Interviewer: The target is a bacterial MoaD/ThiS family protein, with this sequence: MVQVHFTAHLQRVAPENPIDGAGSTIREVLASVFAKTPGLKTYILDDQDRLRIHIAVFLDGEHLRGSDILSQPVKPDSELYILQALSGGDN

The starting design is a nanobody: QVQLVESGGGLVQPGGSLRLSCAASGFTDDDYAMGWFRQDPGKEREFVAALFIKYDFPAYADSVKGRFTISRDNAKNTLYLQMNNPKPEDTAVYYCARARPLNLIIRPDEVDYWGQGTQVTVSS

A model of the two together, with the target as the first chain:
């Protein structure tokens, strides 16, 4: 099971932290977490199922960048960190 | 220019507490981490804790989890390390640092600015 960690700002909608997710990619893991945690998806993904611009993803400690983050493979013992930026406004 | 000024070091008893401060200036954005490293004589600097400023997200070395807390005064750009229940092995020079790391556990070679260090001594 992949452990999925959220920042304190997301913990208000995700009461269990870390939470276990299942899947072979980040997208699949997040989908399993969204099924357990109503309302979380809209904070992380936009209406086109892309990561929102203020969301950073760390996989096994590494900051992932680029347009294909969600398709990245995960290991069964991976740790996934989903962090929301505090920056002012929606820059 | 970026400047980091540590304070709050000193002598502390095991089981007591001590708070380190790092006043920071000269920053132009929030895409960095600030943190603390420590160093014993003859050893490499060791990661202790960091706060990823953009995300307000703390990371800790396993050796200090549950005992040390990192925090920041949002208004004053001052980083704190609260050291609770210190042990003799926590004795070291503590350095404030700024980095733009690729990883949650920050390596010393990812640090772009160091403070001058403050001595913490945990005695019996």
């Amino acid at each position: 099971m992949v452990q999925v960690h959220f920042t304190a700002h997301l913990q208000r909608v995700a009461p269990e932290n870390p939470i276990d997710g299942a899947g072979s990619t980040i997208r699949e893991v997040l989908a399993s977490v969204f099924a357990k945690t109503p309302g979380l998806k809209t904070y992380i993904l936009d209406d086109q199922d892309r990561l929102r611009i203020h969301i950073a993803v760390f996989l096994d400690g590494e900051h992932l960048r680029g347009s294909d983050i969600l398709s990245q493979p995960v290991k069964p013992d991976s740790e996934l960190y989903i962090l929301q930026a505090l920056s002012g406004g929606d820059n | 220019q970026v400047q980091l000024v540590e304070s709050g070091g000193g002598l502390v008893q095991p089981g007591g507490s001590l708070r380190l401060s790092c006043a920071a200036s000269g920053f132009t954005d929030d895409d960095y981490a600030m943190g603390w490293f420590r160093q014993d004589p003859g050893k490499e600097r060791e990661f202790v804790a960091a706060l990823f400023i953009k995300y307000d997200f703390p990371a800790y070395a396993d050796s200090v989890k549950g005992r040390f807390t990192i925090s920041r005064d949002n208004a004053k750009n001052t980083l704190y390390l609260q050291m609770n229940n210190p042990k003799p092995e926590d004795t070291a020079v503590y350095y404030c640092a700024r980095a733009r790391p690729l990883n949650l556990i920050i390596r010393p070679d990812e640090v772009d600015y160091w403070g001058q260090g403050t001595q913490v001594t945990v005695s019996s």

How does it sit?

Designer: With each chain numbered sequentially, not by an antibody scheme, CDR2 lays Phe52, Tyr55 and Phe57 across the target's strands, around its Ala56, Phe58, Tyr81 and Leu83. In CDR3, Leu102 and Leu104 make backbone hydrogen bonds to target His63 and Gly61. Every structure here, and every gain, loss or tie, is computed rather than measured.

Interviewer: What happens with Asp30 to Tyr plus Asp56 to Val in the nanobody?

Designer: Predicted binding is essentially unchanged. Position 30, in CDR1, only grazes the target with either residue. In CDR2, Val56 keeps the aspartate's contact with target Leu86 but loses His9. The starting design remains the incumbent, our best so far.

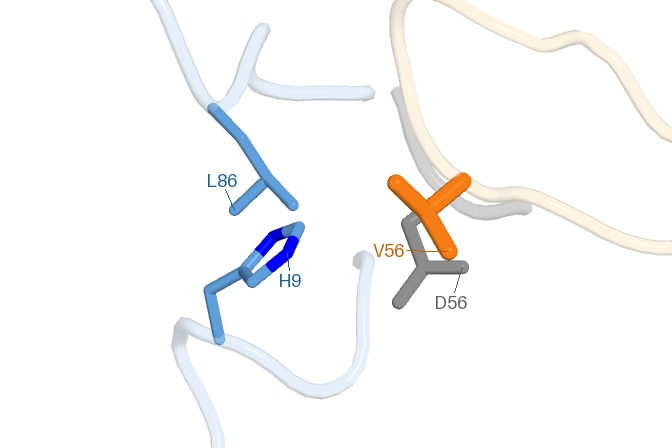
Asp56 to Val near target His9 and Leu86, with the old side chain gray, the new one orange and target residues blue. The close-ups each come from a single predicted structure, whose polar contacts are dashed; the discussion ignores those that don't recur across predictions.

Interviewer: And Tyr55 to Phe with Leu104 to Phe?

Designer: This mutant is predicted to bind more weakly. Tyr55 originally rests on target Ala56, Leu83, Gln84 and Ala85, and Leu104 on target Phe58, Gly61 and Tyr81. The mutant cannot be placed reliably, so either the missing hydroxyl or the added bulk could be responsible.

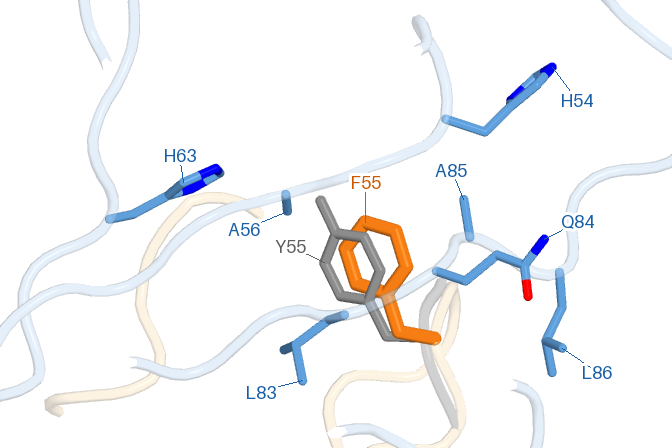
Tyr55 to Phe, overlaid on the earlier pose, with target Ala56, Leu83, Gln84 and Ala85.

Interviewer: What about Lys54 to Trp with Tyr55 to Val?

Designer: Computed binding goes down. In the incumbent, Lys54 lies against target Ala85 and bonds backbone to backbone with Leu86. Valine may be too short to cover the tyrosine's patch, but the pose is uncertain and the swaps cannot be separated.

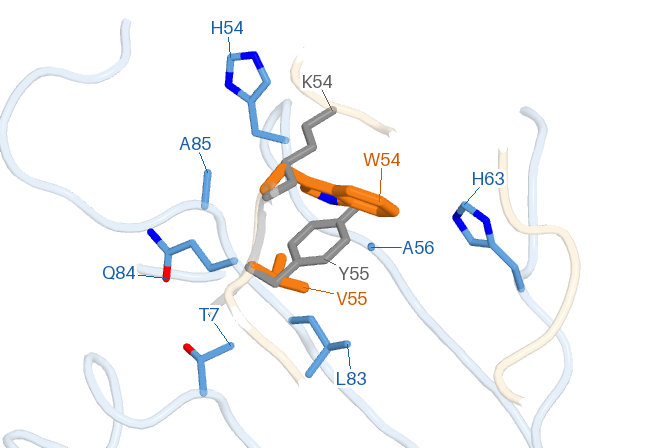
Lys54 to Trp and Tyr55 to Val, with target Ala56, Leu83, Gln84 and Ala85.

Interviewer: How does Asp30 to Trp fare?

Designer: It is about level by the score. The aspartate brushes target Ser87, whereas tryptophan settles against Gly89. That stretch near the target's end may be too flexible to reward a contact.

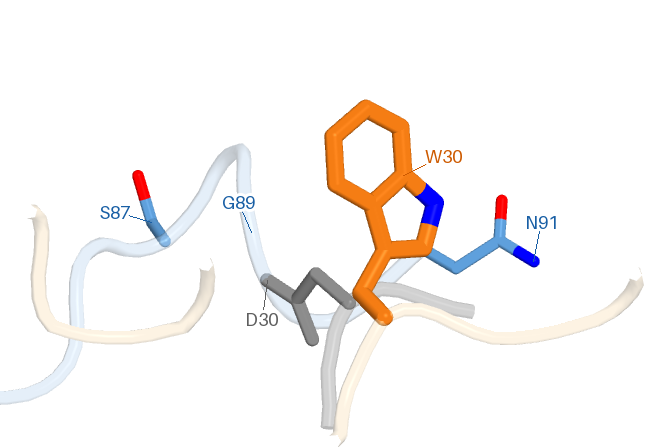
Asp30 to Trp, with target Ser87, Gly89 and Asn91.

Interviewer: And Phe57 to Pro?

Designer: Predicted binding is weaker. The phenyl ring covers target Thr7, Tyr81 and Leu83. Proline removes that surface and constrains the backbone, either of which could hurt, though there is no dependable pose to check.

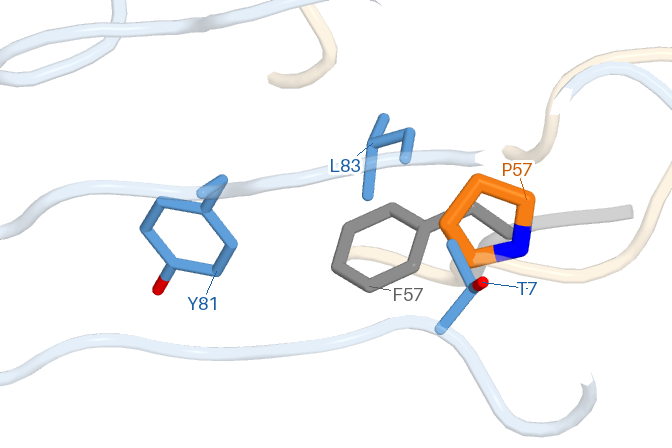
Phe57 to Pro, overlaid on the earlier pose, with target Thr7, Tyr81 and Leu83.

Interviewer: What comes of Lys54 to Arg with Pro101 to Ile?

Designer: The pair is predicted to bind far more tightly. Arg54 keeps the lysine's contacts with target Ala85 and Leu86. In CDR3, Pro101 has no lasting contact, but Ile101 rests on target Phe58 and His63 and makes backbone hydrogen bonds to His63 and Arg65. Isoleucine offers a branched hydrophobic side chain and the backbone NH that proline lacks. That makes it a plausible contributor, although neither swap is isolated. Both enter the incumbent.

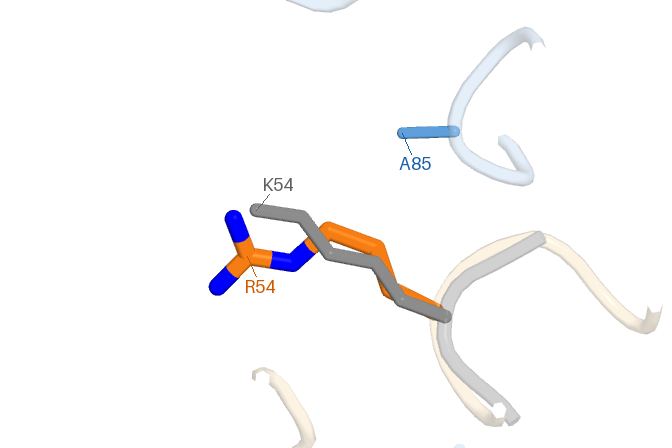
Lys54 to Arg, with target Ala85.

Interviewer: What about Asp30 to Gly with Tyr55 to Arg?

Designer: That mutant is inferior by the score. Position 30 stays disengaged. Arg55 still touches target Ala56, Leu83 and Ala85 and hydrogen-bonds to the backbones of His54 and Leu83, but loses Gln84. Binder Arg54 also loses its packing on target Ala85, as does Ile101 on target His63. The new bonds may not repay the disturbed fit.

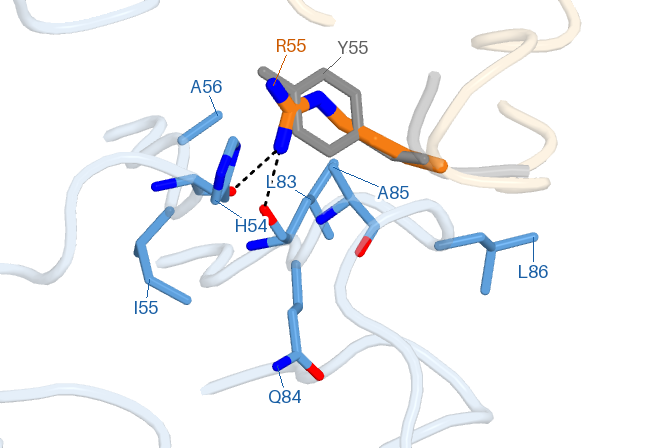
Tyr55 to Arg, with target His54, Ala56, Leu83, Gln84 and Ala85.

Interviewer: And Asn103 to Arg?

Designer: The swap is predicted to boost binding. This CDR3 asparagine only skims target Phe58, Gly61 and Glu62. Arginine lies against Glu62 and forms a salt bridge with it, so its reach and positive charge probably explain the gain. Arg103 is carried forward.

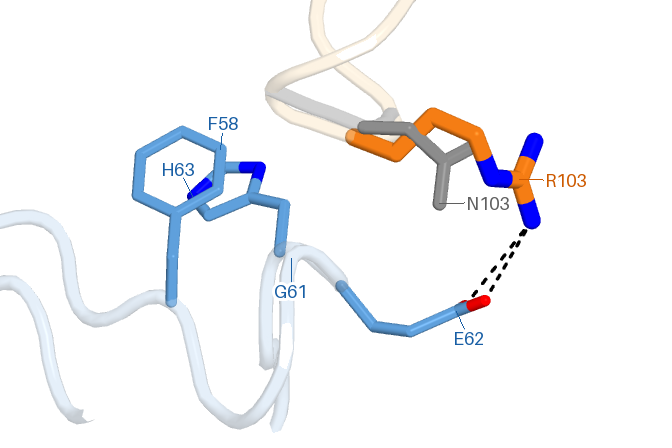
Asn103 to Arg, with target Phe58, Gly61, Glu62 and His63.

Interviewer: How about Phe57 to His with Leu102 to Trp?

Designer: Computed binding goes down. His57 still meets target Tyr81 and Leu83, and Trp102 keeps the backbone bond to target His63, so the contacts don't explain it. A more polar ring at 57 or extra bulk at 102 might.

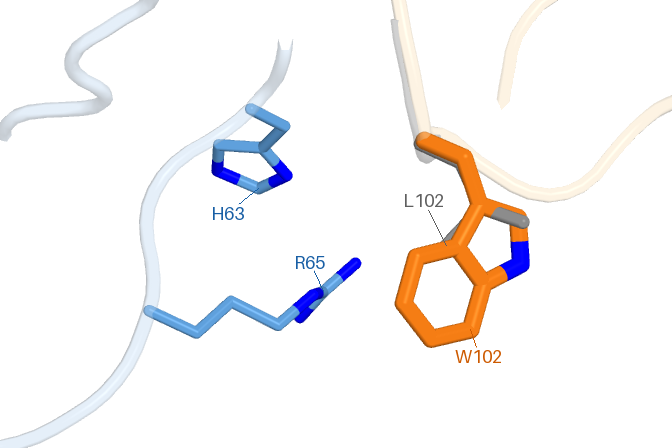
Leu102 to Trp, with target His63 and Arg65.

Interviewer: What does Arg54 to Gly do?

Designer: It is predicted to diminish binding. The backbone bond to target Leu86 survives, but the packing against Ala85 goes. Lysine and arginine both supply that contact, which suggests their long aliphatic stems are useful. Glycine may also loosen the loop.

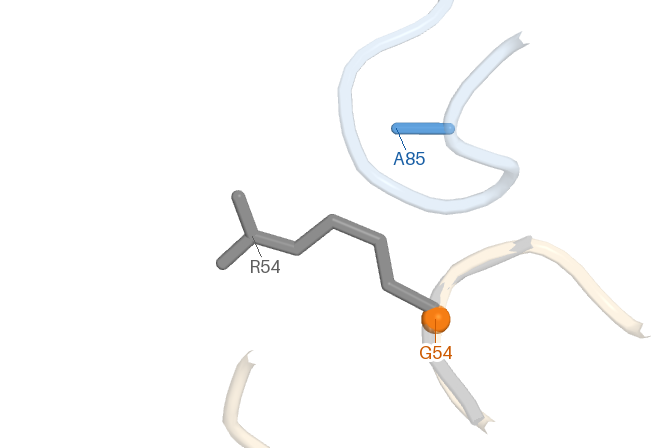
Arg54 to Gly, with target Ala85.

Interviewer: And Arg107 to Lys?

Designer: Predicted binding hardly moves. Neither residue at this CDR3 position engages the target consistently, and the charge is conserved. The incumbent keeps its arginine.

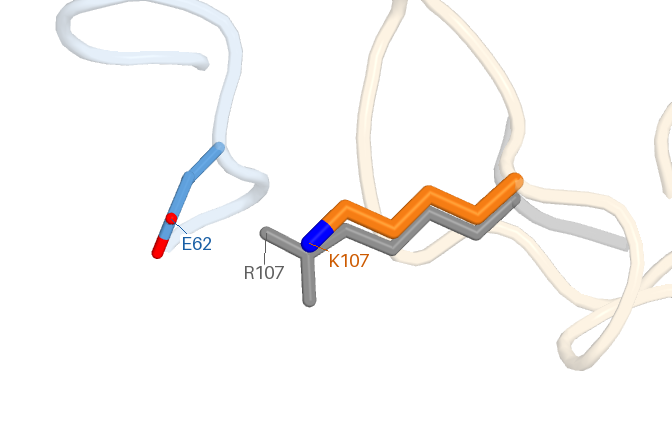
Arg107 to Lys, with target Glu62.

Interviewer: What about Tyr55 to Phe with Arg103 to Asp?

Designer: Predicted binding is much weaker. Aspartate replaces the salt-bridge partner of target Glu62 with a like charge, which could repel it, while position 55 loses its hydroxyl. No trustworthy pose emerges, and Phe55 also appears in an earlier losing pair, so I can't blame charge alone.

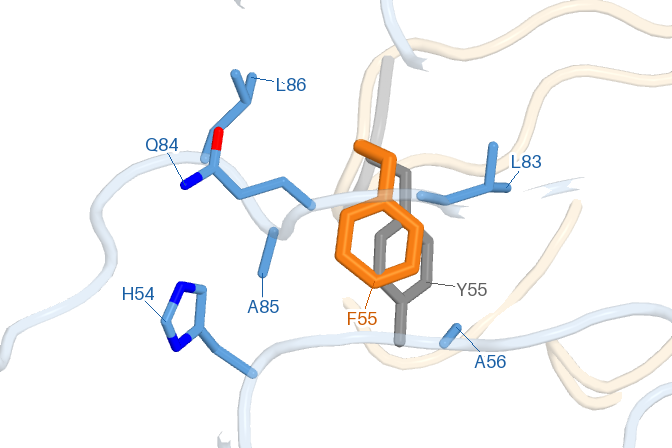
Tyr55 to Phe, overlaid on the earlier pose, with target His54, Ala56, Leu83, Gln84 and Ala85.

Interviewer: And Asp56 to Gly with Leu102 to Val?

Designer: This mutant is superior by the score. Gly56 only brushes target Leu86, where the aspartate rests against it. Val102 preserves its backbone bond to target His63, while neighbouring Ile101 loses its own. Those contacts don't account for the gain. Glycine might ease the CDR2 turn, or valine favor an extended backbone, but both ideas are conjecture. The incumbent takes both swaps.

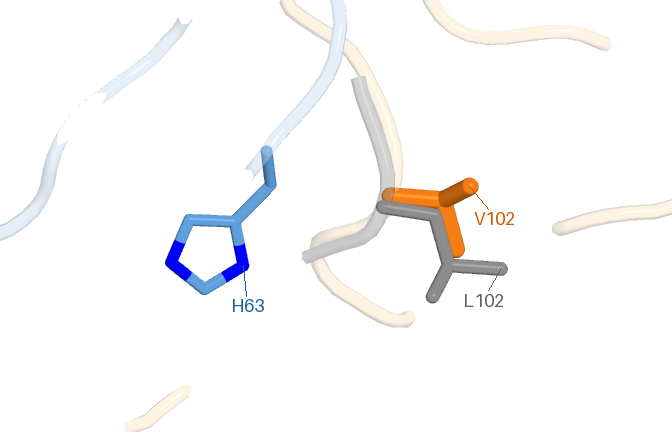
Leu102 to Val, with target His63.

Interviewer: How does Ile53 to Leu fare?

Designer: Computed binding stays about the same. Either isomer makes only glancing contact from CDR2 to target Leu86, so the change of shape probably matters little. Ile53 stays.

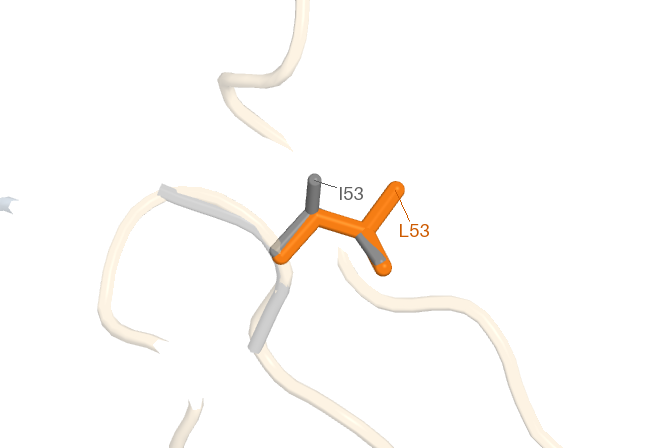
Ile53 to Leu, with no target residue close enough to draw.

Interviewer: And Arg103 to Asn?

Designer: The reversion is predicted to bind more weakly. The salt bridge and packing with target Glu62 give way to faint contacts with Phe58, Gly61 and Glu62. This mirrors the forward swap and supports the value of the charge pair in a second background.

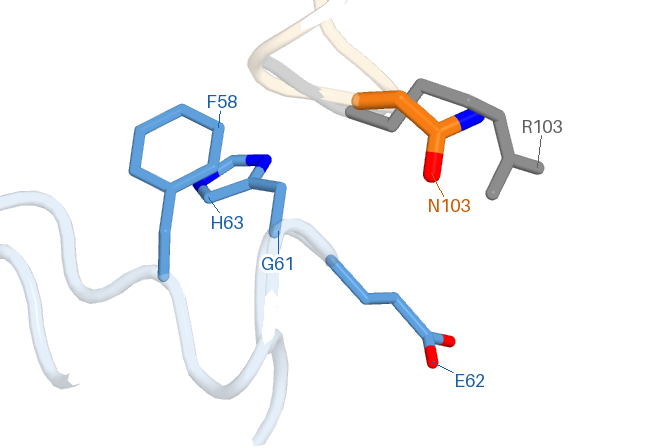
Arg103 to Asn, with target Phe58, Gly61, Glu62 and His63.

Interviewer: What about Phe57 to Asp?

Designer: Computed binding goes down sharply. Aspartate still touches target Thr7 and Leu83, and gains hydrogen bonds to Thr7 and the backbone of Ala8. However, it loses target Tyr81, and binder Phe52 comes off target Phe58. Putting a charge on this largely hydrophobic patch probably costs more than those bonds return.

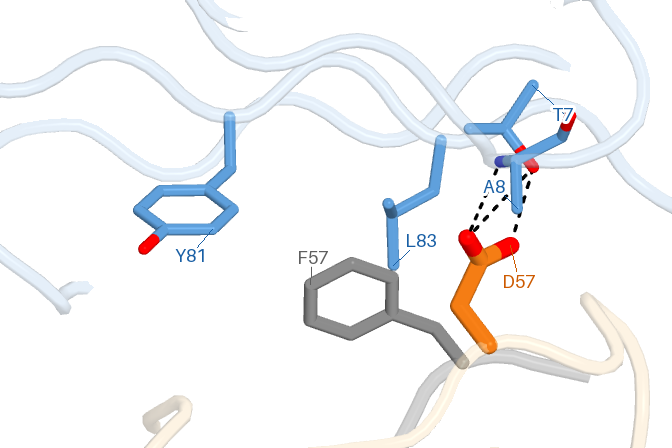
Phe57 to Asp, with target Thr7, Ala8, Tyr81 and Leu83.

Interviewer: Which design comes out best overall?

Designer: The one carrying Lys54 to Arg, Asp56 to Gly, Pro101 to Ile, Leu102 to Val and Asn103 to Arg. Its predicted binding is far stronger than the starting design's, and its interface is modelled with confidence. Its sequence is: QVQLVESGGGLVQPGGSLRLSCAASGFTDDDYAMGWFRQDPGKEREFVAALFIRYGFPAYADSVKGRFTISRDNAKNTLYLQMNNPKPEDTAVYYCARARIVRLIIRPDEVDYWGQGTQVTVSS

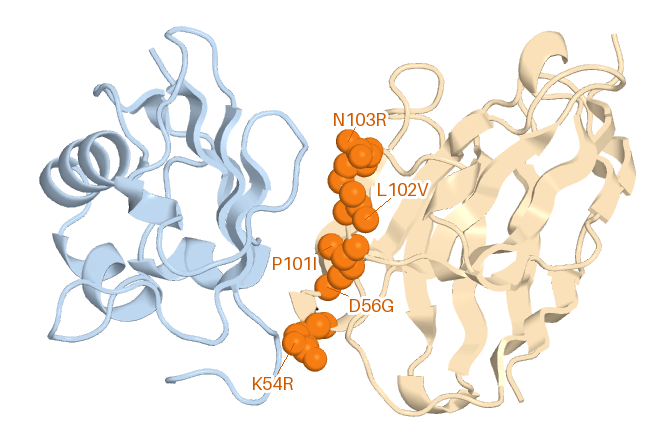
The whole final complex, with the target pale blue, the binder pale orange and side chains that differ from the start as orange spheres.

Interviewer: So what does this target want from a binder?

Designer: The predictions favor aromatic and hydrophobic side chains across its strands. In CDR2, that means Phe52 on target Phe58, Tyr55 on target Ala56 and Leu83 through Ala85, and Phe57 on target Thr7, Tyr81 and Leu83. A long side chain at binder position 54 covers target Ala85 while its backbone bonds to Leu86.

In CDR3, they favor Ile101 and Leu104 around target Phe58, backbone bonds from Val102 and Leu104 to target His63 and Gly61, and arginine at 103 facing target Glu62. Ile101, Gly56 and Val102 are supported only as parts of paired swaps, and the changes tried at binder positions 30, 53 and 107 bring no evident gain.

They disfavor proline or aspartate at binder position 57, glycine at 54 and giving up the arginine at 103. Every mutant that replaces Tyr55 also loses ground, though always alongside another swap. Above all, they argue against trading aromatic packing for extra hydrogen bonds.